Target, a mobilization protein from Pseudomonadota (possibly a single domain): MATLEQQLAELEQKTARLKDKIKKQDTAEKVVIGGMMLAYARKNPNNAKRLLELMQTELREQDLKRVQRAVSELNLVVGNAELASIGNHQGGNYANT

Starting binder, a 126-residue nanobody: QVQLQESGGGLVQAGGSLRLSCAASERIRGKGVMGWFRQGPGKEREFAAAILTRVGLTYYADSVKGRFTISRDNDKNTVYLQMNSLKPDDTAVYYCAAARTPRGEGIRSEEGYDYWGQGTQVTVSS

Modelled complex:
């Protein structure tokens, strides 16, 4: 027969395990959503621009520091699309734009 | 209140280059934007370029794309406008502007900006 002290320890351990499961699930969901958003942004320069605008307004300073590689990548997506657009217009556009 | 000071204007030959600087008296806090507008002789003031100070996303008027590059140095609260392949039509007073909270499409509009510099003259001769 388990003592009251043993029963309490078992409940505390079960509670800790459930809290850990909840935290791991929350982290996994954030990773999936974050990965989806980055993939979406890579596919279309307008999406990259929109995500950068959201990051500008919504990220805390400490989080912005942690995602600088993503910021740099998204700016390259936008910049490469701008260069391609300029090349097409410079070659085929006769100064009315 | 933030004060903006432009420098780097002057006279340059067509095809030449010039770099403008705009120093802010303090960091543009929050979700800041800094940019450049210009007003040519007999023209209304128009958007030229802007940069989001936190993420570095840039915006350009079609008339300057590929020739002008806006950049920033957040440690010095300064933005730069590198102007290459200058044309006589680029002759204008160039104004630095800043806002703490960009309002969507307002980045390209004078109404989107709270703080303004006094302007620096750029003259491009033939």
């Amino acid at each position: 027969m388990a003592t009251l002290e043993q029963q309490l320890a078992e409940l505390e351990q079960k509670t800790a395990r459930l809290k850990d499961k909840i935290k791991k699930q929350d982290t996994a969901e954030k990773v999936v959503i974050g990965g989806m958003m980055l993939a979406y942004a890579r596919k279309n320069p307008n999406n990259a621009k929109r995500l950068l605008e959201l990051m500008q307004t919504e990220l805390r300073e400490q989080d912005l520091k942690r995602v600088q590689r993503a910021v740099s990548e998204l700016n390259l997506v936008v910049g490469n699309a701008e260069l391609a657009s300029i090349g097409n217009h410079q070659g085929g556009n006769y100064a009315n734009t | 209140q933030v004060q903006l000071q432009e420098s780097g204007g002057g006279l340059v030959q067509a095809g030449g280059s010039l770099r403008l600087s705009c120093a802010a008296s303090e960091r543009i806090r929050g979700k800041g934007v800094m940019g450049w507008f210009r007003q040519g002789p007999g023209k209304e003031r128009e958007f030229a370029a802007a940069i989001l100070t936190r993420v570095g996303l840039t915006y350009y008027a079609d008339s300057v794309k590929g020739r002008f590059t806006i950049s920033r140095d957040n440690d010095k609260n300064t933005v730069y406008l590198q102007m290459n392949s200058l044309k006589p039509d680029d002759t204008a007073v160039y104004y630095c502007a800043a806002a703490r909270t960009p309002r969507g499409e307002g980045i390209r509009s004078e109404e989107g900006y709270d703080y303004w510099g006094q302007g620096t003259q750029v003259t491009v001769s033939s």

Numbering is sequential along each chain and follows no antibody scheme. The modelled site is largely helical and centers on target Q56, which hydrogen-bonds to the backbone of binder residues 31 and 32 in CDR1 and 54 and 55 in CDR2. Around it lie the target's nonpolar L52, M55, L64 and V78 and its charged K49, E53, E61 and E82.

All structures and binding outcomes described here come from computation, and none from experiment. Mutations are always in the binder. Each variant is built on, and compared with, the reference, meaning the leading design at that point, initially the starting nanobody.

## Variant 1

L57P replaces a CDR2 leucine that rests against target K49, L52, E53 and V78. Predicted affinity falls sharply, and the complex can no longer be modelled with confidence. Proline has less reach than leucine and constrains the backbone, so it may both uncover this patch and distort the loop.

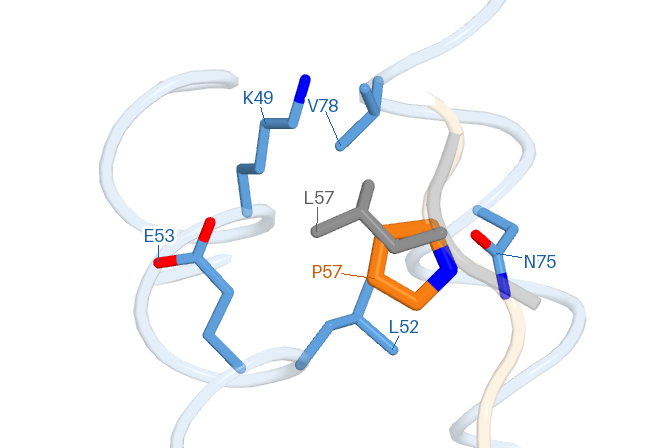
L57P beside target K49, L52, E53 and V78, with the old side chain in gray, the new one in orange and target residues in blue. The close-ups each come from a single predicted structure, whose polar contacts are dashed; some don't hold up in repeat predictions, and the text doesn't count them.

## Variant 2

L52I alters the CDR2 leucine that lies against target E53 and Q56. The variant is a much poorer predicted binder and has no reliable docked arrangement. The two side chains are isomers, which suggests that shape matters here beyond hydrophobicity: isoleucine branches closer to the backbone.

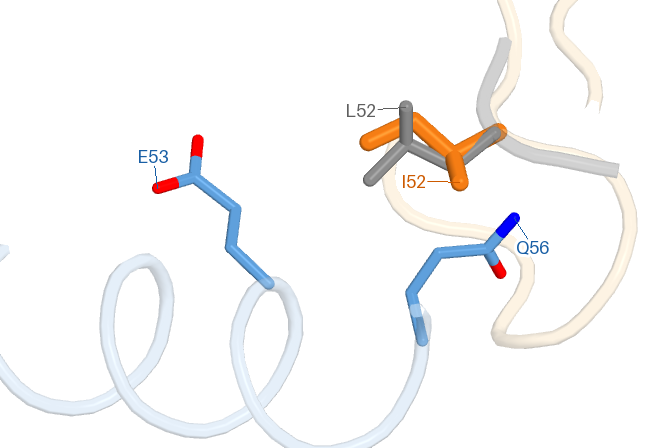
L52I with target E53 and Q56.

## Variant 3

L52Y/T53V/L57F changes three CDR2 residues. Binder L52 touches target E53 and Q56, T53 grazes Q56, and L57 covers the patch from K49 to V78. The combination is computed to be strongly unfavorable, with no dependable binding mode. Two aromatic rings may be too bulky for the spaces the leucines fill, although the three effects cannot be separated.

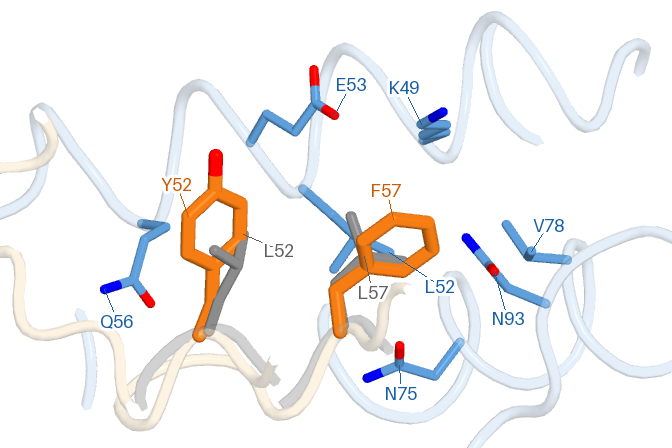
L57F and L52Y near target K49, L52, E53, Q56 and V78.

## Variant 4

R27I/L52S/R54L removes both arginines that form salt bridges with target E61, along with the leucine against E53 and Q56. R54 also touches target Q56 and L64 and hydrogen-bonds to the backbone of Q56 and L59. The set is expected to reduce affinity, and its placement is uncertain. Lost charge pairing and the smaller, polar residue at position 52 are both plausible causes.

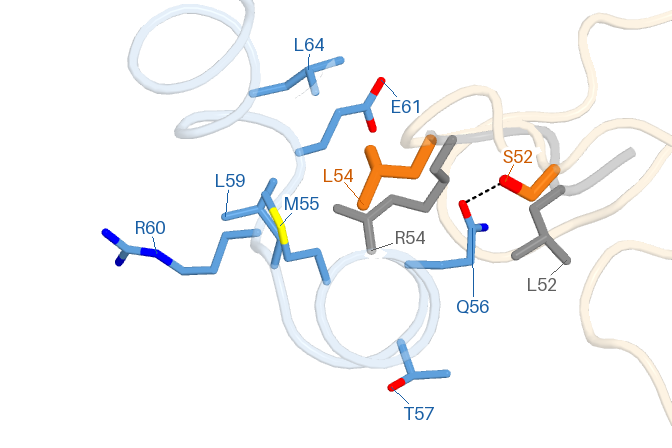
R54L and L52S with target Q56, L59, E61 and L64.

## Variant 5

R27Y/G32A/L57W affects the salt bridge from R27 to target E61, the glycine whose backbone bonds to Q56, and the leucine over target L52 and V78. These mutations are predicted to destabilize the complex severely, leaving no trustworthy pose. Tryptophan may overfill the leucine's patch, but the CDR1 changes could also be responsible.

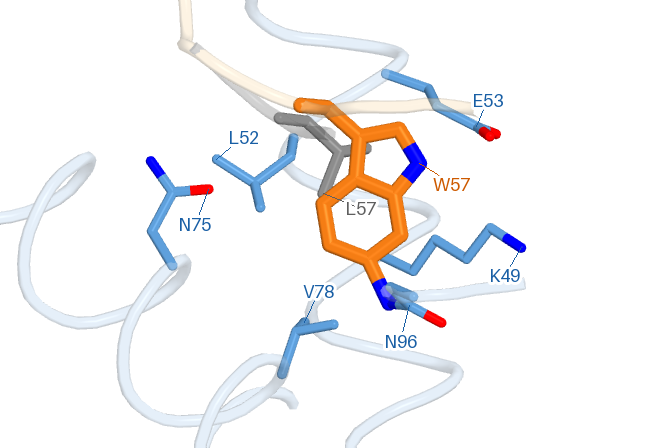
L57W facing target K49, L52, E53 and V78.

## Variant 6

R27H/G32S/L57K revisits the same positions, which contact target E61, Q56 and the K49 to V78 patch, respectively. A large fall in predicted affinity follows, and the docking is unresolved. Lysine would bring a positive charge to a partly nonpolar surface next to target K49, while histidine is a shorter and mostly neutral partner for E61. Neither explanation is isolated.

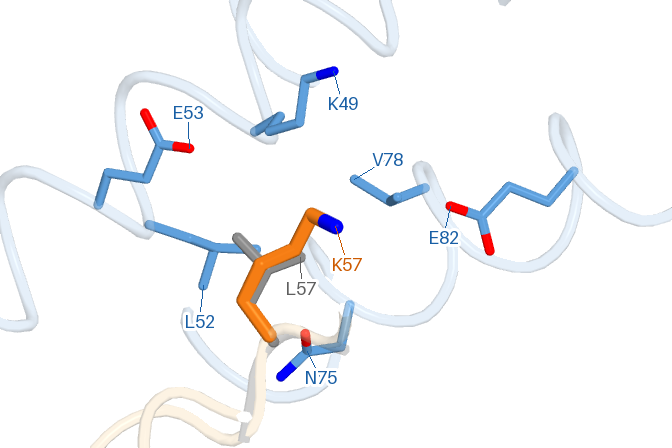
L57K among target K49, L52, E53, V78 and E82.

## Variant 7

L57V shortens the side chain that spans target K49, L52, E53 and V78. This single mutation is expected to reduce affinity greatly, and no credible complex emerges. Valine is still nonpolar, so the likely problem is fit. Together with the proline result, this suggests that the patch needs the length and shape of leucine.

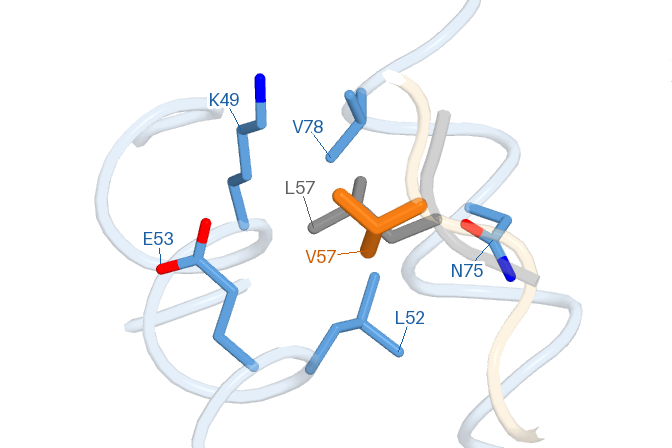
L57V with target K49, L52, E53 and V78.

## Variant 8

L52D/R54M/Y59S replaces the CDR2 leucine against target E53 and Q56, an arginine paired with E61, and the tyrosine that hydrogen-bonds to E53. The result is a far poorer predicted binder whose position on the target is uncertain. Aspartate may repel E53 just as that glutamate loses its tyrosine partner, though the change at position 54 may contribute.

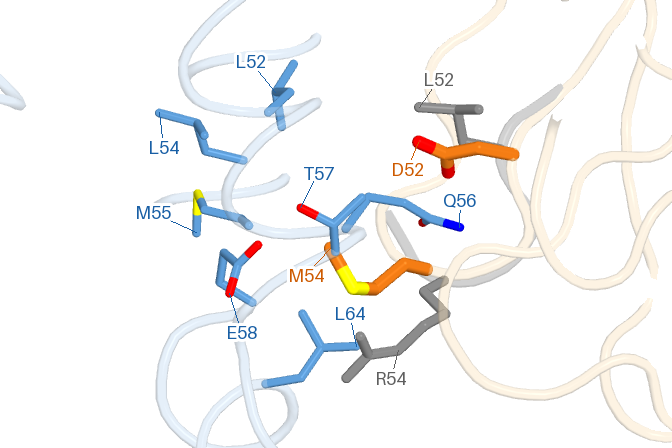
R54M and L52D, with the variant laid onto the earlier design's pose, near target M55, Q56, T57 and L64.

## Variant 9

L52G deletes the side chain that meets target E53 and Q56. The deletion is computed to be highly unfavorable, and the model settles on no convincing pose. Glycine probably leaves a gap and loosens CDR2. Since isoleucine also fares badly, a close fit to leucine seems the common explanation. The starting design remains the reference.

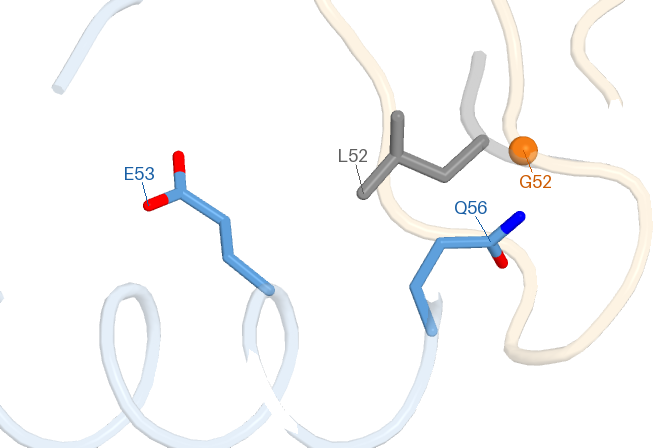
L52G next to target E53 and Q56.

## Variant 10

G30S/T53N/G104I changes one residue in each CDR. Neither glycine has a persistent target contact, and T53 only brushes target Q56. Predicted affinity rises, and the variant becomes the reference.

S30 hydrogen-bonds to target E61 and, through its backbone, to Q56. I104 lies against target E53 and T57, while N53 stays marginal. Elsewhere, R54 gains contact with target L59 and Y59 with K49, K31 no longer rests on T57, and binder R108 comes near the like-charged K49. The gain plausibly comes from adding side chains where there were none, without replacing the CDR2 leucines, but no single mutation can be credited.

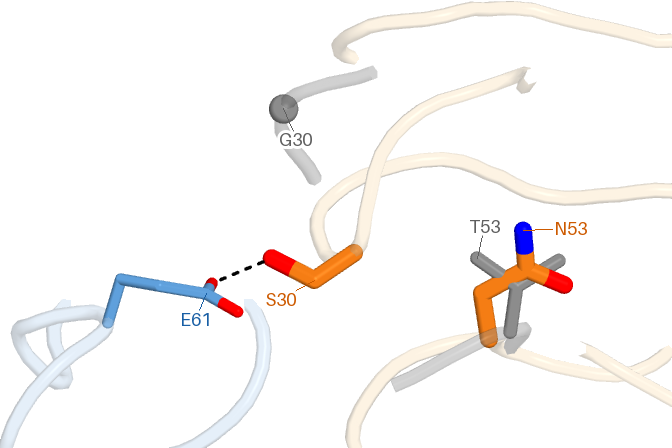
G30S and T53N with target E61, showing the old binder laid onto the new pose.

## Variant 11

G56A adds a methyl group to a CDR2 glycine that skims target N75. Predicted affinity is essentially unchanged, so the mutation is not retained. Alanine makes similarly slight contact with N75, and neighboring V55 now reaches target V71. There appears to be room for a methyl group but little to gain from it.

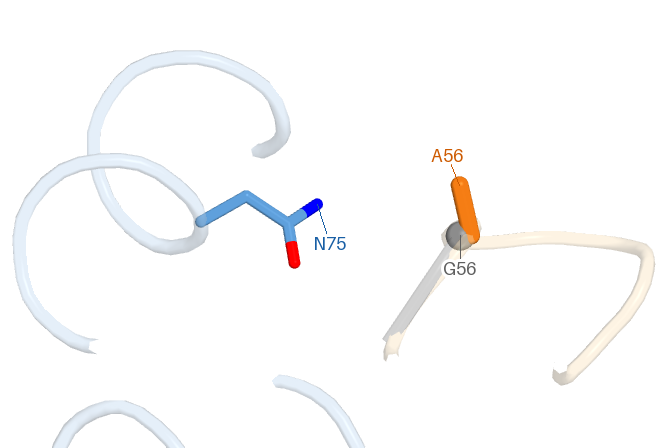
G56A beside target N75.

## Variant 12

L52I/G56F/Y59R alters the leucine against target Q56, the glycine near N75, and the tyrosine that touches K49 and hydrogen-bonds to E53. A major destabilization of the complex is predicted, with no reliable pose. L52I is damaging alone in the starting design and may suffice here, so little can be concluded about the phenylalanine or arginine.

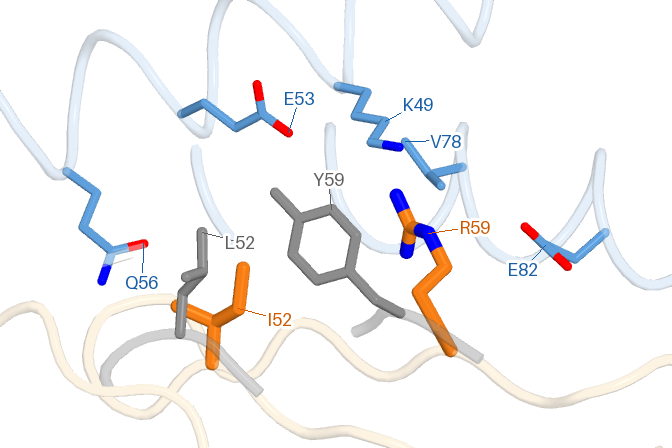
Y59R and L52I near target K49, E53 and Q56.

## Variant 13

S30G/L52Y/V55I reverts the serine bonded to target Q56 and E61 and enlarges two CDR2 residues. Binder L52 touches Q56, while V55 sits against target L52, M55 and Q56 and makes backbone hydrogen bonds to Q56 and N75. This variant is a much poorer predicted binder and cannot be docked confidently. Crowding around Q56, combined with loss of the serine hydroxyl, is a possible reason.

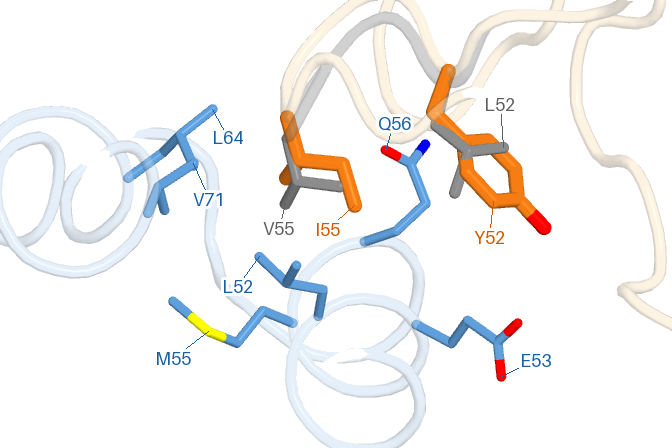
V55I and L52Y with target L52, E53, M55 and Q56.

## Variant 14

P102S replaces a CDR3 proline that has no lasting contact with the target. The mutation is expected to enhance affinity and is carried into the reference. S102 forms a hydrogen bond to target Q56, which is now engaged by all three CDRs. As this is a single change, the gain belongs to position 102. The new bond is the likely cause, perhaps helped by a less constrained backbone.

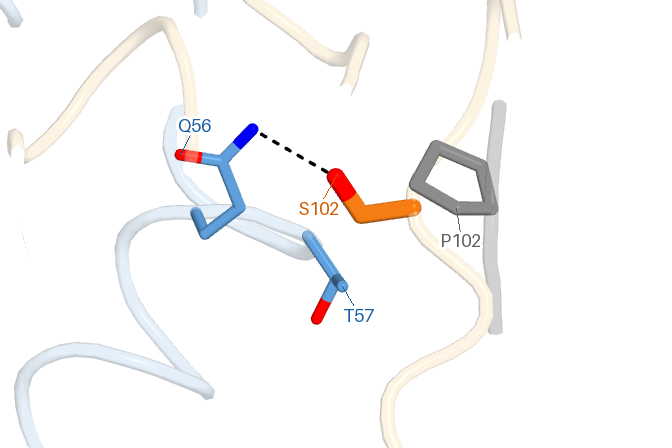
P102S near target Q56 and T57.

## Variant 15

R29Y/R54L/R108Y removes three arginines. R29 makes no consistent target contact, and R108 lies near the like-charged target K49. R54 pairs with target E61, touches Q56, L59 and L64, and hydrogen-bonds to the backbone of M55, Q56 and L59. Predicted affinity falls.

L54 keeps its backbone bond to Q56 and its contacts with Q56 and L64, but not the arginine's other interactions. Neither tyrosine engages the target, although binder L52 regains contact with E53. In CDR1, S30 loses its bonds to Q56 and E61, and K31 its backbone bond to Q56. This loosening of CDR1 may account for the decline.

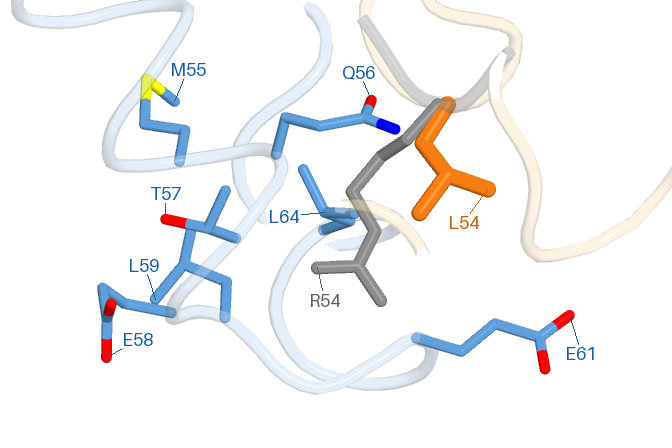
R54L with target M55, Q56, L59, E61 and L64.

## Variant 16

S30H/G32M/I104K changes the serine bonded to target Q56 and E61, the glycine whose backbone bonds to Q56, and the isoleucine against E53 and T57. The combination is computed to be unfavorable.

Both CDR1 positions keep their backbone bonds to Q56, but H30 leans on E61 and L64 without the serine's bond to E61. K104 has no stable partner, S102 loses its bond to Q56, and Y59 loses contact with K49. Binder L52 touches E53 and framework K65 pairs with target E82, apparently without compensating. Disengagement of CDR3 is a plausible cause, though it cannot be assigned to one mutation.

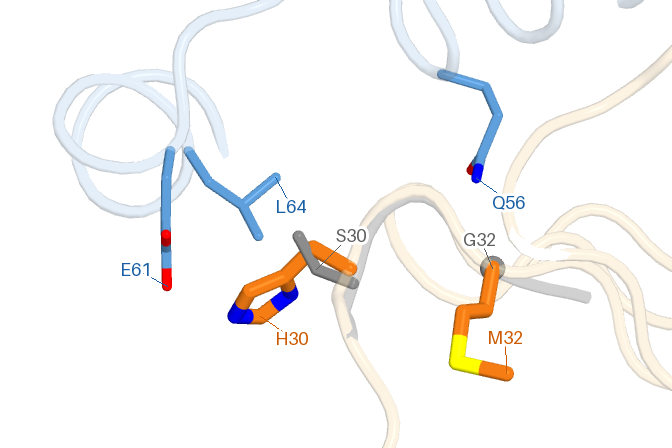
S30H and G32M near target Q56, E61 and L64.

## Variant 17

R54L/E105S/R108Y replaces the arginine that pairs with target E61 and bonds to the target backbone, a CDR3 glutamate with no regular contact, and the arginine near target K49. The variant is a better predicted binder and becomes the reference.

L54 keeps the backbone bond to Q56 and nestles against target Q56, L59, E61 and L64. Y108 only grazes K49, removing the like-charge pairing, and S105 makes no steady contact. S30 now also rests against E61, and K31 gains contact with T57 and a bond to the Q56 backbone, while I104 leaves T57.

Variant 15 shares R54L/R108Y, so the opposite outcomes trace to R29Y, E105S or both. Neither position contacts the target directly, which suggests an indirect effect on loop shape or overall charge.

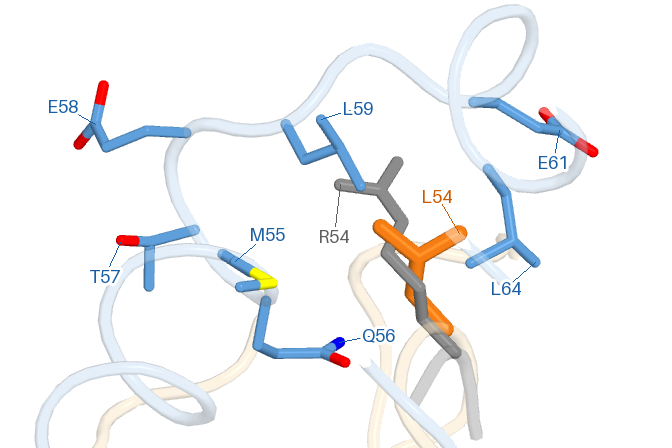
R54L with target M55, Q56, L59, E61 and L64.

## Variant 18

K31A/L52A/Y59W alters three interface residues. K31 rests on target T57, bonds to Q56 through its own backbone, and hydrogen-bonds to the backbone of Q56, T57 and L59. Binder L52 touches Q56, and Y59 lies against K49 and E53 and bonds to E53. These mutations are expected to reduce affinity drastically.

A52 still touches Q56, but A31 and W59 retain only glancing contacts. S30 and S102 lose their bonds to Q56, and L57 loses contact with V78. Removing the lysine amine and tyrosine hydroxyl probably weakens both sides of the interface, with an unknown share due to L52A.

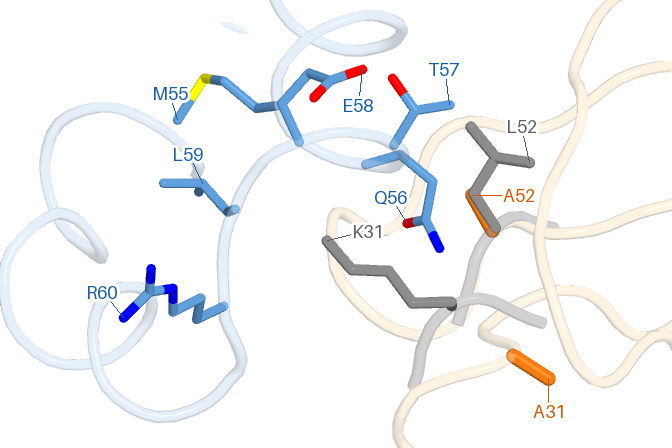
K31A and L52A near target Q56, T57 and L59.

## Variant 19

K31Y changes only the lysine that touches target T57 and bonds to the backbone of Q56, T57 and L59. Predicted affinity falls steeply. The pose shifts, Y31 makes no sustained contact, and S30 loses its interactions with Q56 and E61, although S102 now rests against Q56. Lysine's flexible chain and amine seem suited to the backbone carbonyls where the target helix gives way to a loop. Neither tyrosine nor alanine can offer that arrangement.

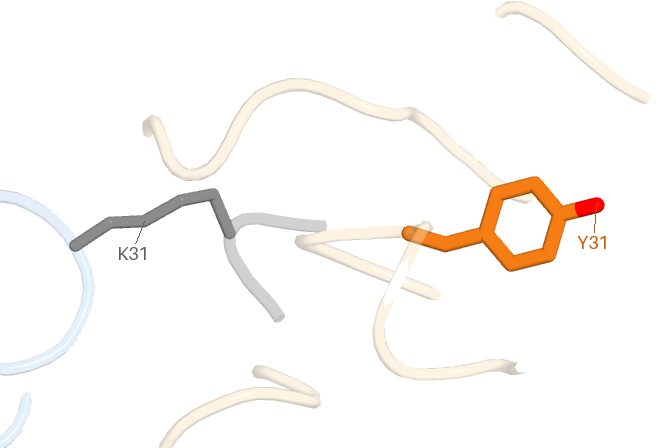
K31Y with the old binder laid onto the new pose and no target residue close enough to be drawn.

## Final design and site requirements

The best design is variant 17, which carries G30S/T53N/R54L/P102S/G104I/E105S/R108Y. It is a far better predicted binder than the starting nanobody, and its modelled interface is moderately confident.

Final sequence: QVQLQESGGGLVQAGGSLRLSCAASERIRSKGVMGWFRQGPGKEREFAAAILNLVGLTYYADSVKGRFTISRDNDKNTVYLQMNSLKPDDTAVYYCAAARTSRISGIYSEEGYDYWGQGTQVTVSS

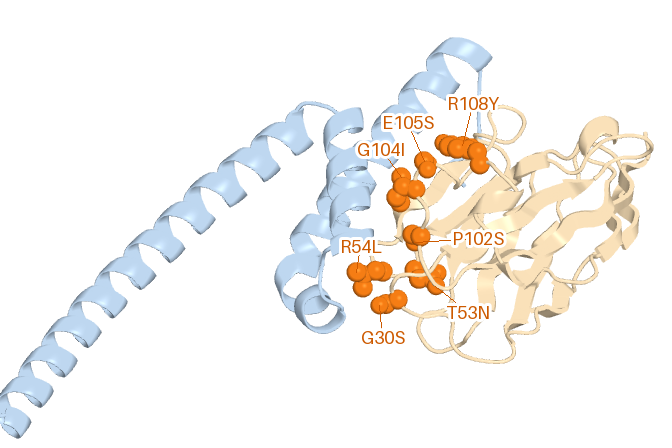
The final complex, with the target in pale blue, the binder in pale orange and side chains that differ from the start as orange spheres.

The predictions favor a binder that surrounds target Q56 with hydrogen bonds, from the backbone at positions 30, 31, 32, 54 and 55 and from serine at 102. They favor lysine at 31 to engage the target backbone from Q56 to L59. The best design meets target E61 with R27 and a small hydroxyl at 30, and E53 with Y59 and the nonpolar I104, although these choices are tested only in combinations.

In CDR2, the predictions favor leucine at 52, against Q56, and at 57, over target K49, L52, E53 and V78, with V55 between them against target L52 and M55. Position 54 can hold arginine or, in a suitable background, leucine against target L59 and L64. An uncharged residue at 108 avoids a like-charge pairing with K49, though its separate benefit is unproven.

The changes to avoid are replacements of binder L52, L57 or K31, since every variant that includes one is a poorer predicted binder, even with substitutions as conservative as L52I and L57V. The computed gains instead come from variants that preserve this core and add contacts around it.